Biochemist: The target is a Panacea domain-containing protein from Clostridioides: MVNKSIFMDSRYSAKDVAIYVLWYCENKLNKAIDNLRLNKLLYLIQAKYLYLYNESIFLNLDERFEAWDYGPVMPKLWFEISKIFEFRIIKGFCPIDFNLFTKEEKEVIEEVLNITKNIDTWDLVKYLLDTYPVMWNYKIGDSSIPTQDIKFWVKENNGILIPKFLLEEKEVN

The starting design is a 70-residue minibinder: SKSEELKQKVADAMEDGDEDEAIKATREYLHQLSQMAKTDKKAKVAFLQGMHIAGLLSKEESDKRVAEVQ

The predicted pose of the binder on its target:
Amino acid sequence: MVNKSIFMDSRYSAKDVAIYVLWYCENKLNKAIDNLRLNKLLYLIQAKYLYLYNESIFLNLDERFEAWDYGPVMPKLWFEISKIFEFRIIKGFCPIDFNLFTKEEKEVIEEVLNITKNIDTWDLVKYLLDTYPVMWNYKIGDSSIPTQDIKFWVKENNGILIPKFLLEEKEVN
Amino acid sequence: SKSEELKQKVADAMEDGDEDEAIKATREYLHQLSQMAKTDKKAKVAFLQGMHIAGLLSKEESDKRVAEVQ
Repeated sequence: MVNKSIFMDSRYSAKDVAIYVLWYCENKLNKAIDNLRLNKLLYLIQAKYLYLYNESIFLNLDERFEAWDYGPVMPKLWFEISKIFEFRIIKGFCPIDFNLFTKEEKEVIEEVLNITKNIDTWDLVKYLLDTYPVMWNYKIGDSSIPTQDIKFWVKENNGILIPKFLLEEKEVN
Repeated sequence: SKSEELKQKVADAMEDGDEDEAIKATREYLHQLSQMAKTDKKAKVAFLQGMHIAGLLSKEESDKRVAEVQ
């Protein structure tokens, strides 16, 4: 697959990925999510894609995660989504063209969403903070997480995004 | 207080659409609350409410988690 992050005109933005995630969660998983959960899922999607394809799923160079006190955040995306997060604008509609994404991109996005669907947001937050604690130190100024650090993190986990203890569901139908 | 000052800065930046200030103020606000919340249930409630103000949690989710702390 060609690495689209090198080109100035990208097929999609991080916001397009976020809208896909929001739409899928609400319409395929019947579970609307908030901005906190969205950012954790996007981080996991990036990590999975880096592991499988050695490429960023976020195509623009300024689409970077930062280490905040409660896990990874893409700050400009957080700000953009905060303006729509109460409106449920994704319900029943998909405002993006799914043909913007390759098969590989769609599969990674949806796999991460399905494997995490029953995991509480705060359990995801704690897991991410506990796994690589040196990454999550607060910094005044630049808190950027280099893409290589995300790649290193997932490789140290042998490609396992979600440990088995988080996948066990307490209560079922 | 410093916490209330930061809370107001976040709210103002979000309302004004000032992205850079919203990011800066929100990072400072949540960092301060997270340090306080480590040992204090009351501060943990303030943190959860602050996450709603900062656009990270819906009102419903924030209220739910506040009730769980109580």

Where do they meet?

Structural biologist: Along a surface rich in aromatic rings. The binder's first two helices cover target W78 and F79, and helix 2 continues past W68, D69 and Y70. Helix 3 and the following loop lie against target L36 and W122, while helix 4 reaches D120. The structures and the changes in binding are all predictions, not measurements.

Biochemist: What do the binder replacements E19W and L30N do in the first trial?

Structural biologist: They are predicted to destabilize the complex severely. Binder E19 starts against target K76 and F79, while L30 only grazes D69. No reliable bound arrangement emerges for the variant, so there are no new contacts to read, and neither replacement can be singled out. The start remains the working design.

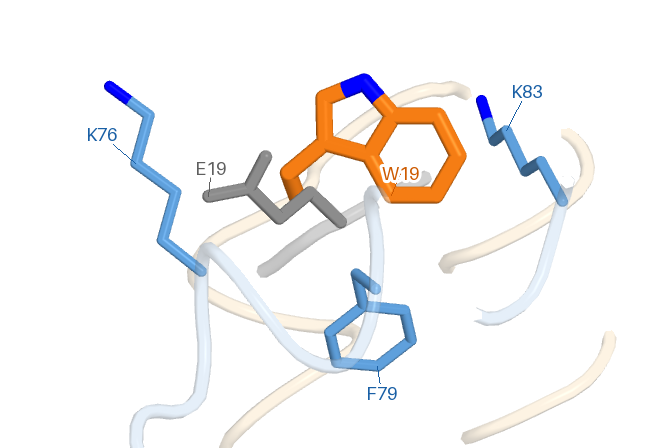
Binder E19W beside target K76, F79 and K83, with the old side chain gray, the new one orange and target residues blue. These views use one predicted model apiece and draw its polar contacts as dashes; a bond that most other predictions lack is treated as absent in the text.

Biochemist: What about H31R, in helix 2?

Structural biologist: The predicted effect is negative, so histidine stays. It hydrogen-bonds to target D69. Arginine forms a salt bridge there instead, but binder S34 loses its own hydrogen bond to D69. The longer side chain may disturb an arrangement in which two binder residues share one carboxylate.

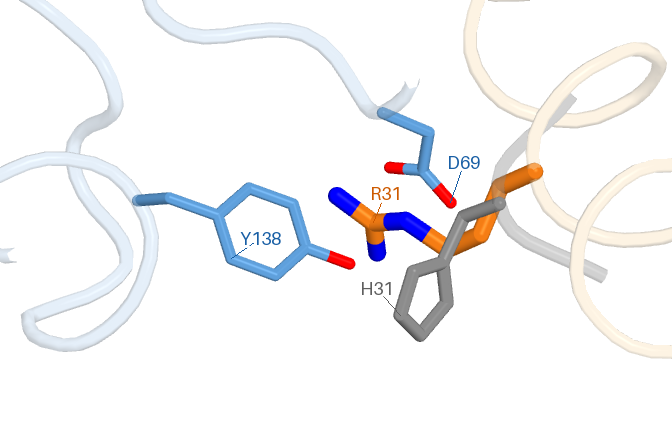
Binder H31R with target D69 and Y138.

Biochemist: And E19N together with L57F?

Structural biologist: That pair is predicted to destabilize the complex and is dropped. Binder N19 keeps target F79 but loses K76; nearby, binder I23 gains F79 and M14 loses W78. In the loop, phenylalanine touches target L36 and W122 just as leucine does. This trial alone cannot say which replacement is costly.

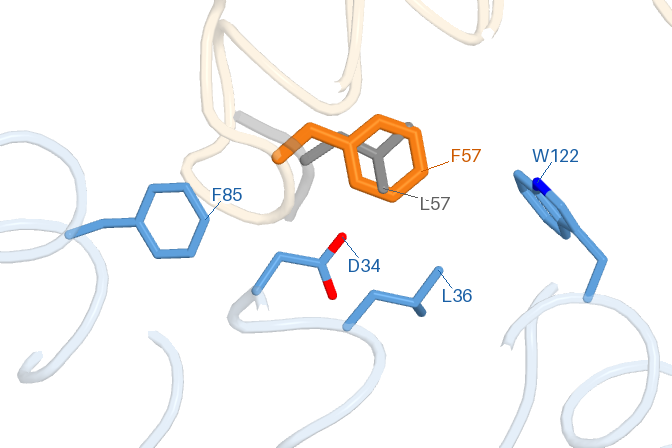
Binder L57F among target D34, L36, F85 and W122.

Biochemist: How do L30P and F47L fare?

Structural biologist: Their predicted effect is strongly negative, and neither is kept. Binder F47, in helix 3, originally rests on target Y70 and W122, but the variant cannot be placed with confidence. Proline could disrupt helix 2, and leucine gives up an aromatic ring. Both trials altering L30 lose a dependable pose, though each includes a second replacement.

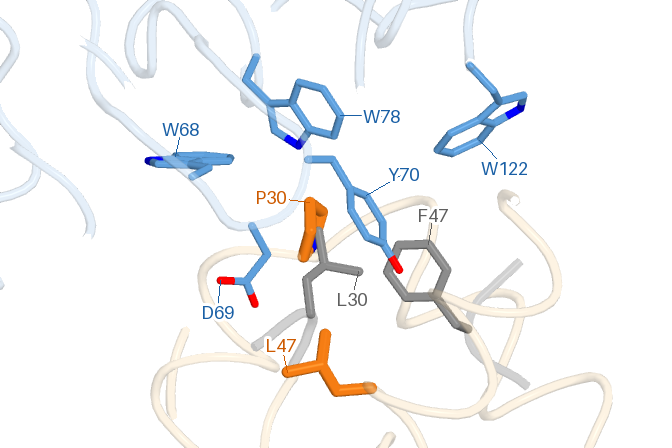
Binder L30P and F47L with target W68, D69, Y70, W78 and W122.

Biochemist: What happens with S58V, in the loop?

Structural biologist: It is predicted to destabilize the complex, so serine remains. Serine lies against target F85, whereas valine only brushes D34 and E86. Binder L56 also loses its backbone hydrogen bond with target N35. A branched side chain may shift the loop away from the shape that pairing needs.

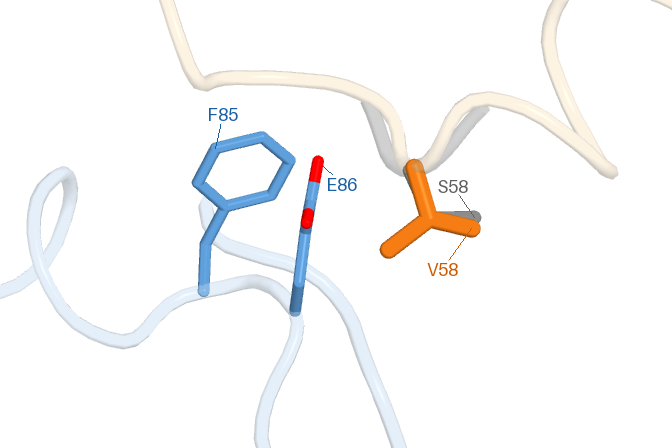
Binder S58V near target F85 and E86.

Biochemist: And R27L, back in helix 2?

Structural biologist: Here the predicted effect is large and negative, and arginine stays. It lies against target W68 and hydrogen-bonds to S143 and the backbone of K139. Leucine keeps the W68 contact but cannot make those bonds. Binder S58 gains a backbone hydrogen bond to target D34, apparently too little compensation. Position 27 seems to need polar reach as well as packing.

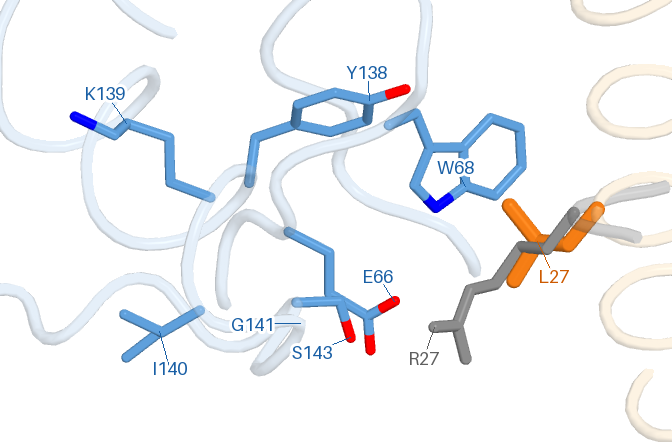
Binder R27L with target residues including E66, W68, K139 and S143.

Biochemist: What does E19N do alone?

Structural biologist: It is predicted to stabilize the complex and enters the working design. Asparagine keeps target F79 and releases K76, while binder I23 gains both. Better seating of I23 may outweigh the costs: binder M14 loses target W78, F47 loses W122, and binder E61 approaches the like-charged target D120. This result also points to L57F as the burden in the earlier pair, perhaps through its bulk.

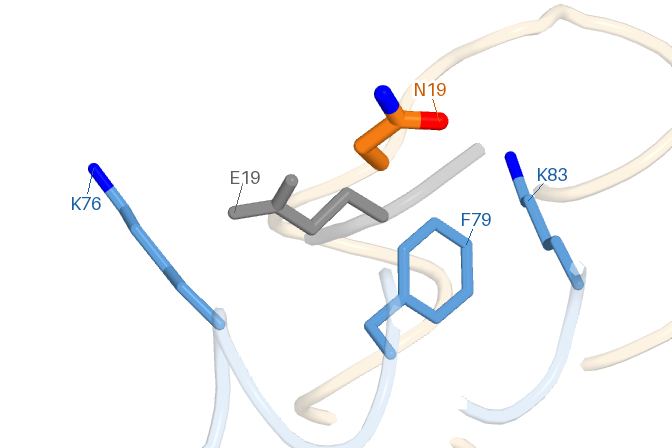
Binder E19N beside target K76, F79 and K83.

Biochemist: What about G50A, in helix 3?

Structural biologist: The predicted effect is positive, and it is carried forward with N19. Neither glycine nor alanine has a lasting contact with the target, so contacts do not explain this. Alanine favors helices more than glycine does and may steady the binder's fold.

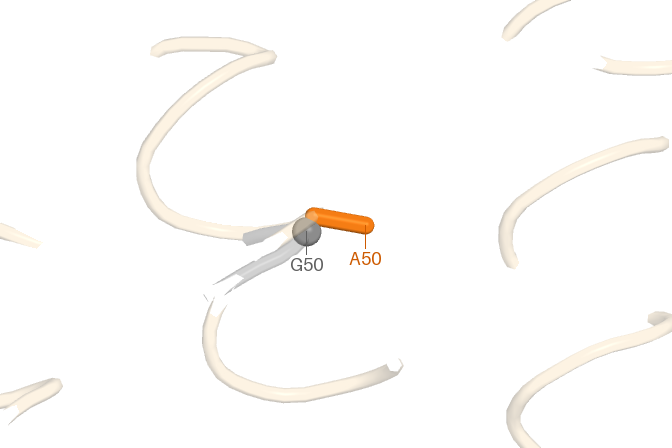
Binder G50A, with no target residue close enough to be drawn.

Biochemist: How does T26V compare with that working design?

Structural biologist: Its predicted effect is about neutral, so threonine stays. These similarly sized side chains both meet target W78 from helix 2, suggesting that the hydroxyl is dispensable. Nearby contacts are exchanged: binder M14 gains target W78 and a backbone hydrogen bond to K83, while binder D18 takes over from N19 and A22 against target F79.

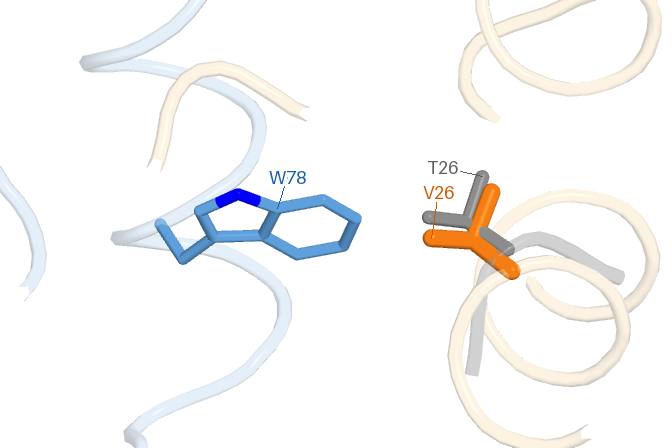
Binder T26V against target W78.

Biochemist: And H52M with L56I?

Structural biologist: Predicted binding is essentially unchanged, and neither is adopted. Binder position 52, in helix 3, has no persistent target contact either way. Isoleucine at 56 preserves the backbone hydrogen bonds with target N35 and L36 and the contact with W78. It gains packing against L36 as binder M51 loses it, possibly an even trade.

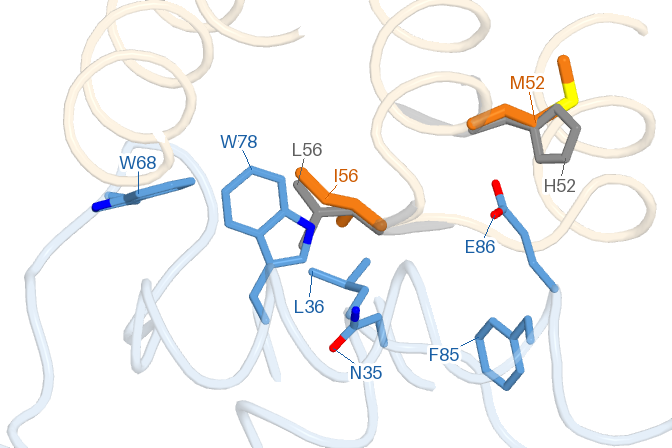
Binder L56I and H52M with target N35, L36, W68, W78, F85 and E86.

Biochemist: What comes of A54N, at the end of helix 3?

Structural biologist: The predicted effect is roughly neutral, and alanine remains. Both residues hydrogen-bond to target W78 through their backbone, which may be why this exchange matters little.

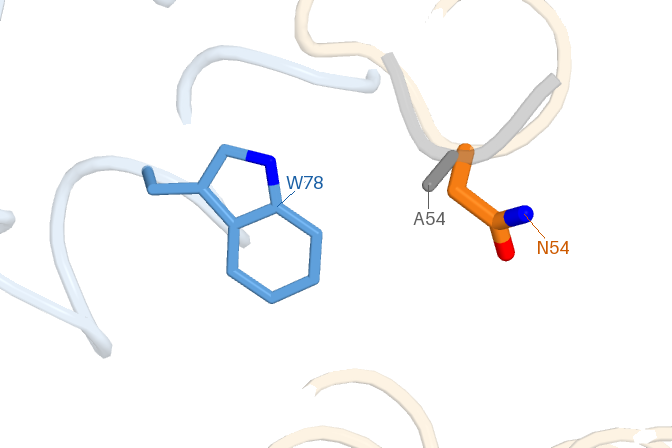
Binder A54N beside target W78.

Biochemist: What about T26L?

Structural biologist: Leucine is predicted to destabilize the complex and is not kept. It retains target W78 and adds F79, so the contacts alone do not explain the loss. Since valine is tolerated, I infer that this spot suits a compact, beta-branched side chain better than a longer one.

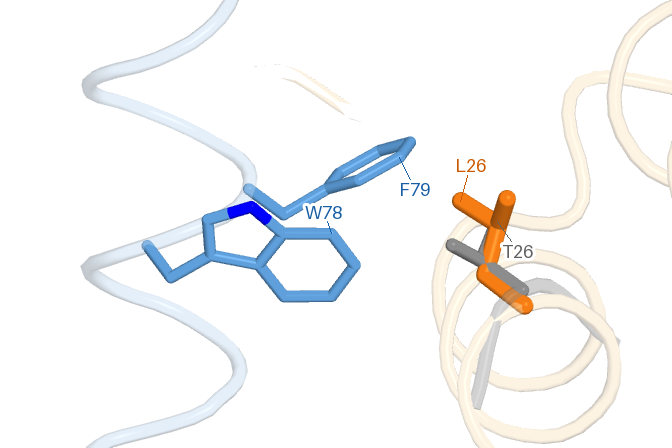
Binder T26L with target W78 and F79.

Biochemist: And N19E combined with A25N, both in helix 2?

Structural biologist: Together they are predicted to stabilize the complex, and both enter the working design. Binder position 19 touches target F79 before and after, position 25 has no steady partner on the target, and binder M14 regains W78. Because N19E undoes an earlier gain, it is tempting to credit A25N. But A25N is never tried alone, and G50A is now present, so the credit stays with the pair.

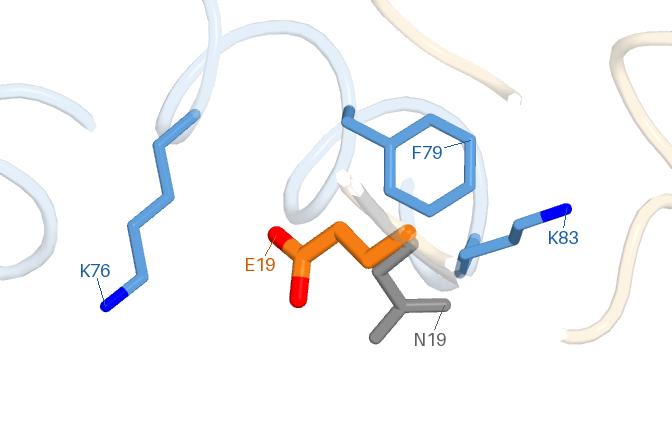
Binder N19E beside target K76, F79 and K83.

Biochemist: How do I23V and A54Y turn out?

Structural biologist: Their predicted effect is negative, so the working design stands. Binder I23 spans target P75, K76, W78 and F79, whereas valine reaches only the two rings. Tyrosine at 54 keeps the backbone bond to W78, but binder M14 loses that ring. New salt bridges, from binder E19 to target K83 and binder D20 to target K76, do not rescue the pair. Lost packing is a plausible cause, though tyrosine's bulk could contribute.

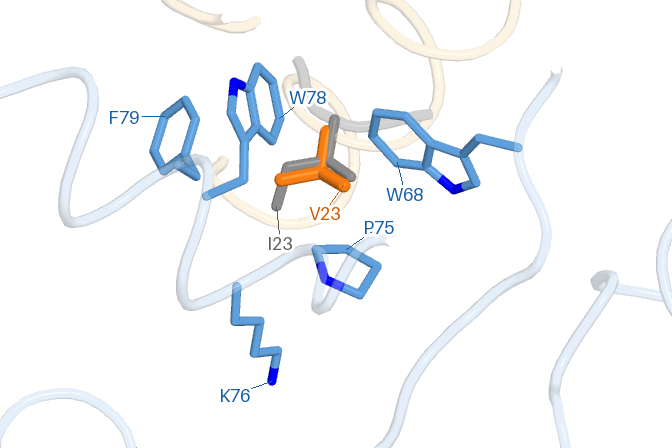
Binder I23V among target W68, P75, K76, W78 and F79.

Biochemist: What about E28D with L56I?

Structural biologist: There is no appreciable predicted change, and neither is retained. Binder E28, in helix 2, only skims target Y138, and the shorter aspartate makes no regular contact. Isoleucine at 56 keeps leucine's backbone bonds and its packing against target L36, Y70 and W78, again suggesting that either side chain can serve.

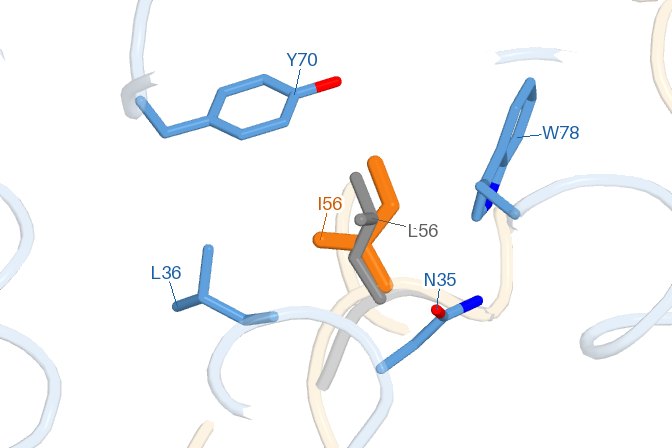
Binder L56I with target N35, L36, Y70 and W78.

Biochemist: Which design is best overall?

Structural biologist: The one carrying A25N and G50A, with position 19 back at glutamate: SKSEELKQKVADAMEDGDEDEAIKNTREYLHQLSQMAKTDKKAKVAFLQAMHIAGLLSKEESDKRVAEVQ

Relative to the start, the predicted effect is strongly positive, and the interface is modelled with confidence. Neither changed residue makes steady contact with the target, so the benefit is presumably indirect.

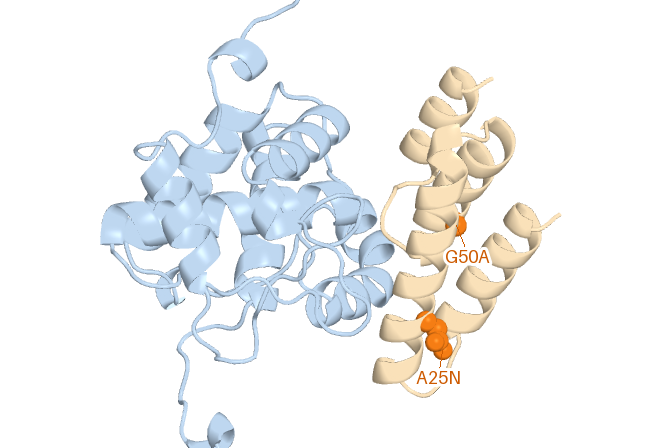
The whole final complex, with the target pale blue, the binder pale orange and the side chains from A25N and G50A as orange spheres.

Biochemist: So what does this target want from a binder?

Structural biologist: The predictions favor fitted nonpolar packing over target W78 and F79, from binder M14, A22 and I23, with a compact threonine or valine at 26. They strongly favor arginine over leucine at binder position 27, where in the final model it lies against target W68 and Y138 and bonds to E66, S143 and the A67 backbone. Binder H31 and S34 supply a pair of hydrogen bonds to target D69.

Across target L36, Y70 and W122, the favored design keeps the hydrophobic binder residues F47, M51 and L57, with leucine or isoleucine at 56 and the loop backbone paired to target N35 and L36. Binder R65 adds a salt bridge to target D120, though no trial probes it. Away from the contacts, the predictions favor alanine at 50, and N25 alongside E19.

They disfavor arginine at 31, leucine at 26, valine at 58 and probably phenylalanine at 57. Paired replacements also counsel caution about shortening I23 or exchanging L30 for proline or asparagine. An added contact or salt bridge is no guarantee of better predicted binding, especially when existing packing or hydrogen bonds are lost with it.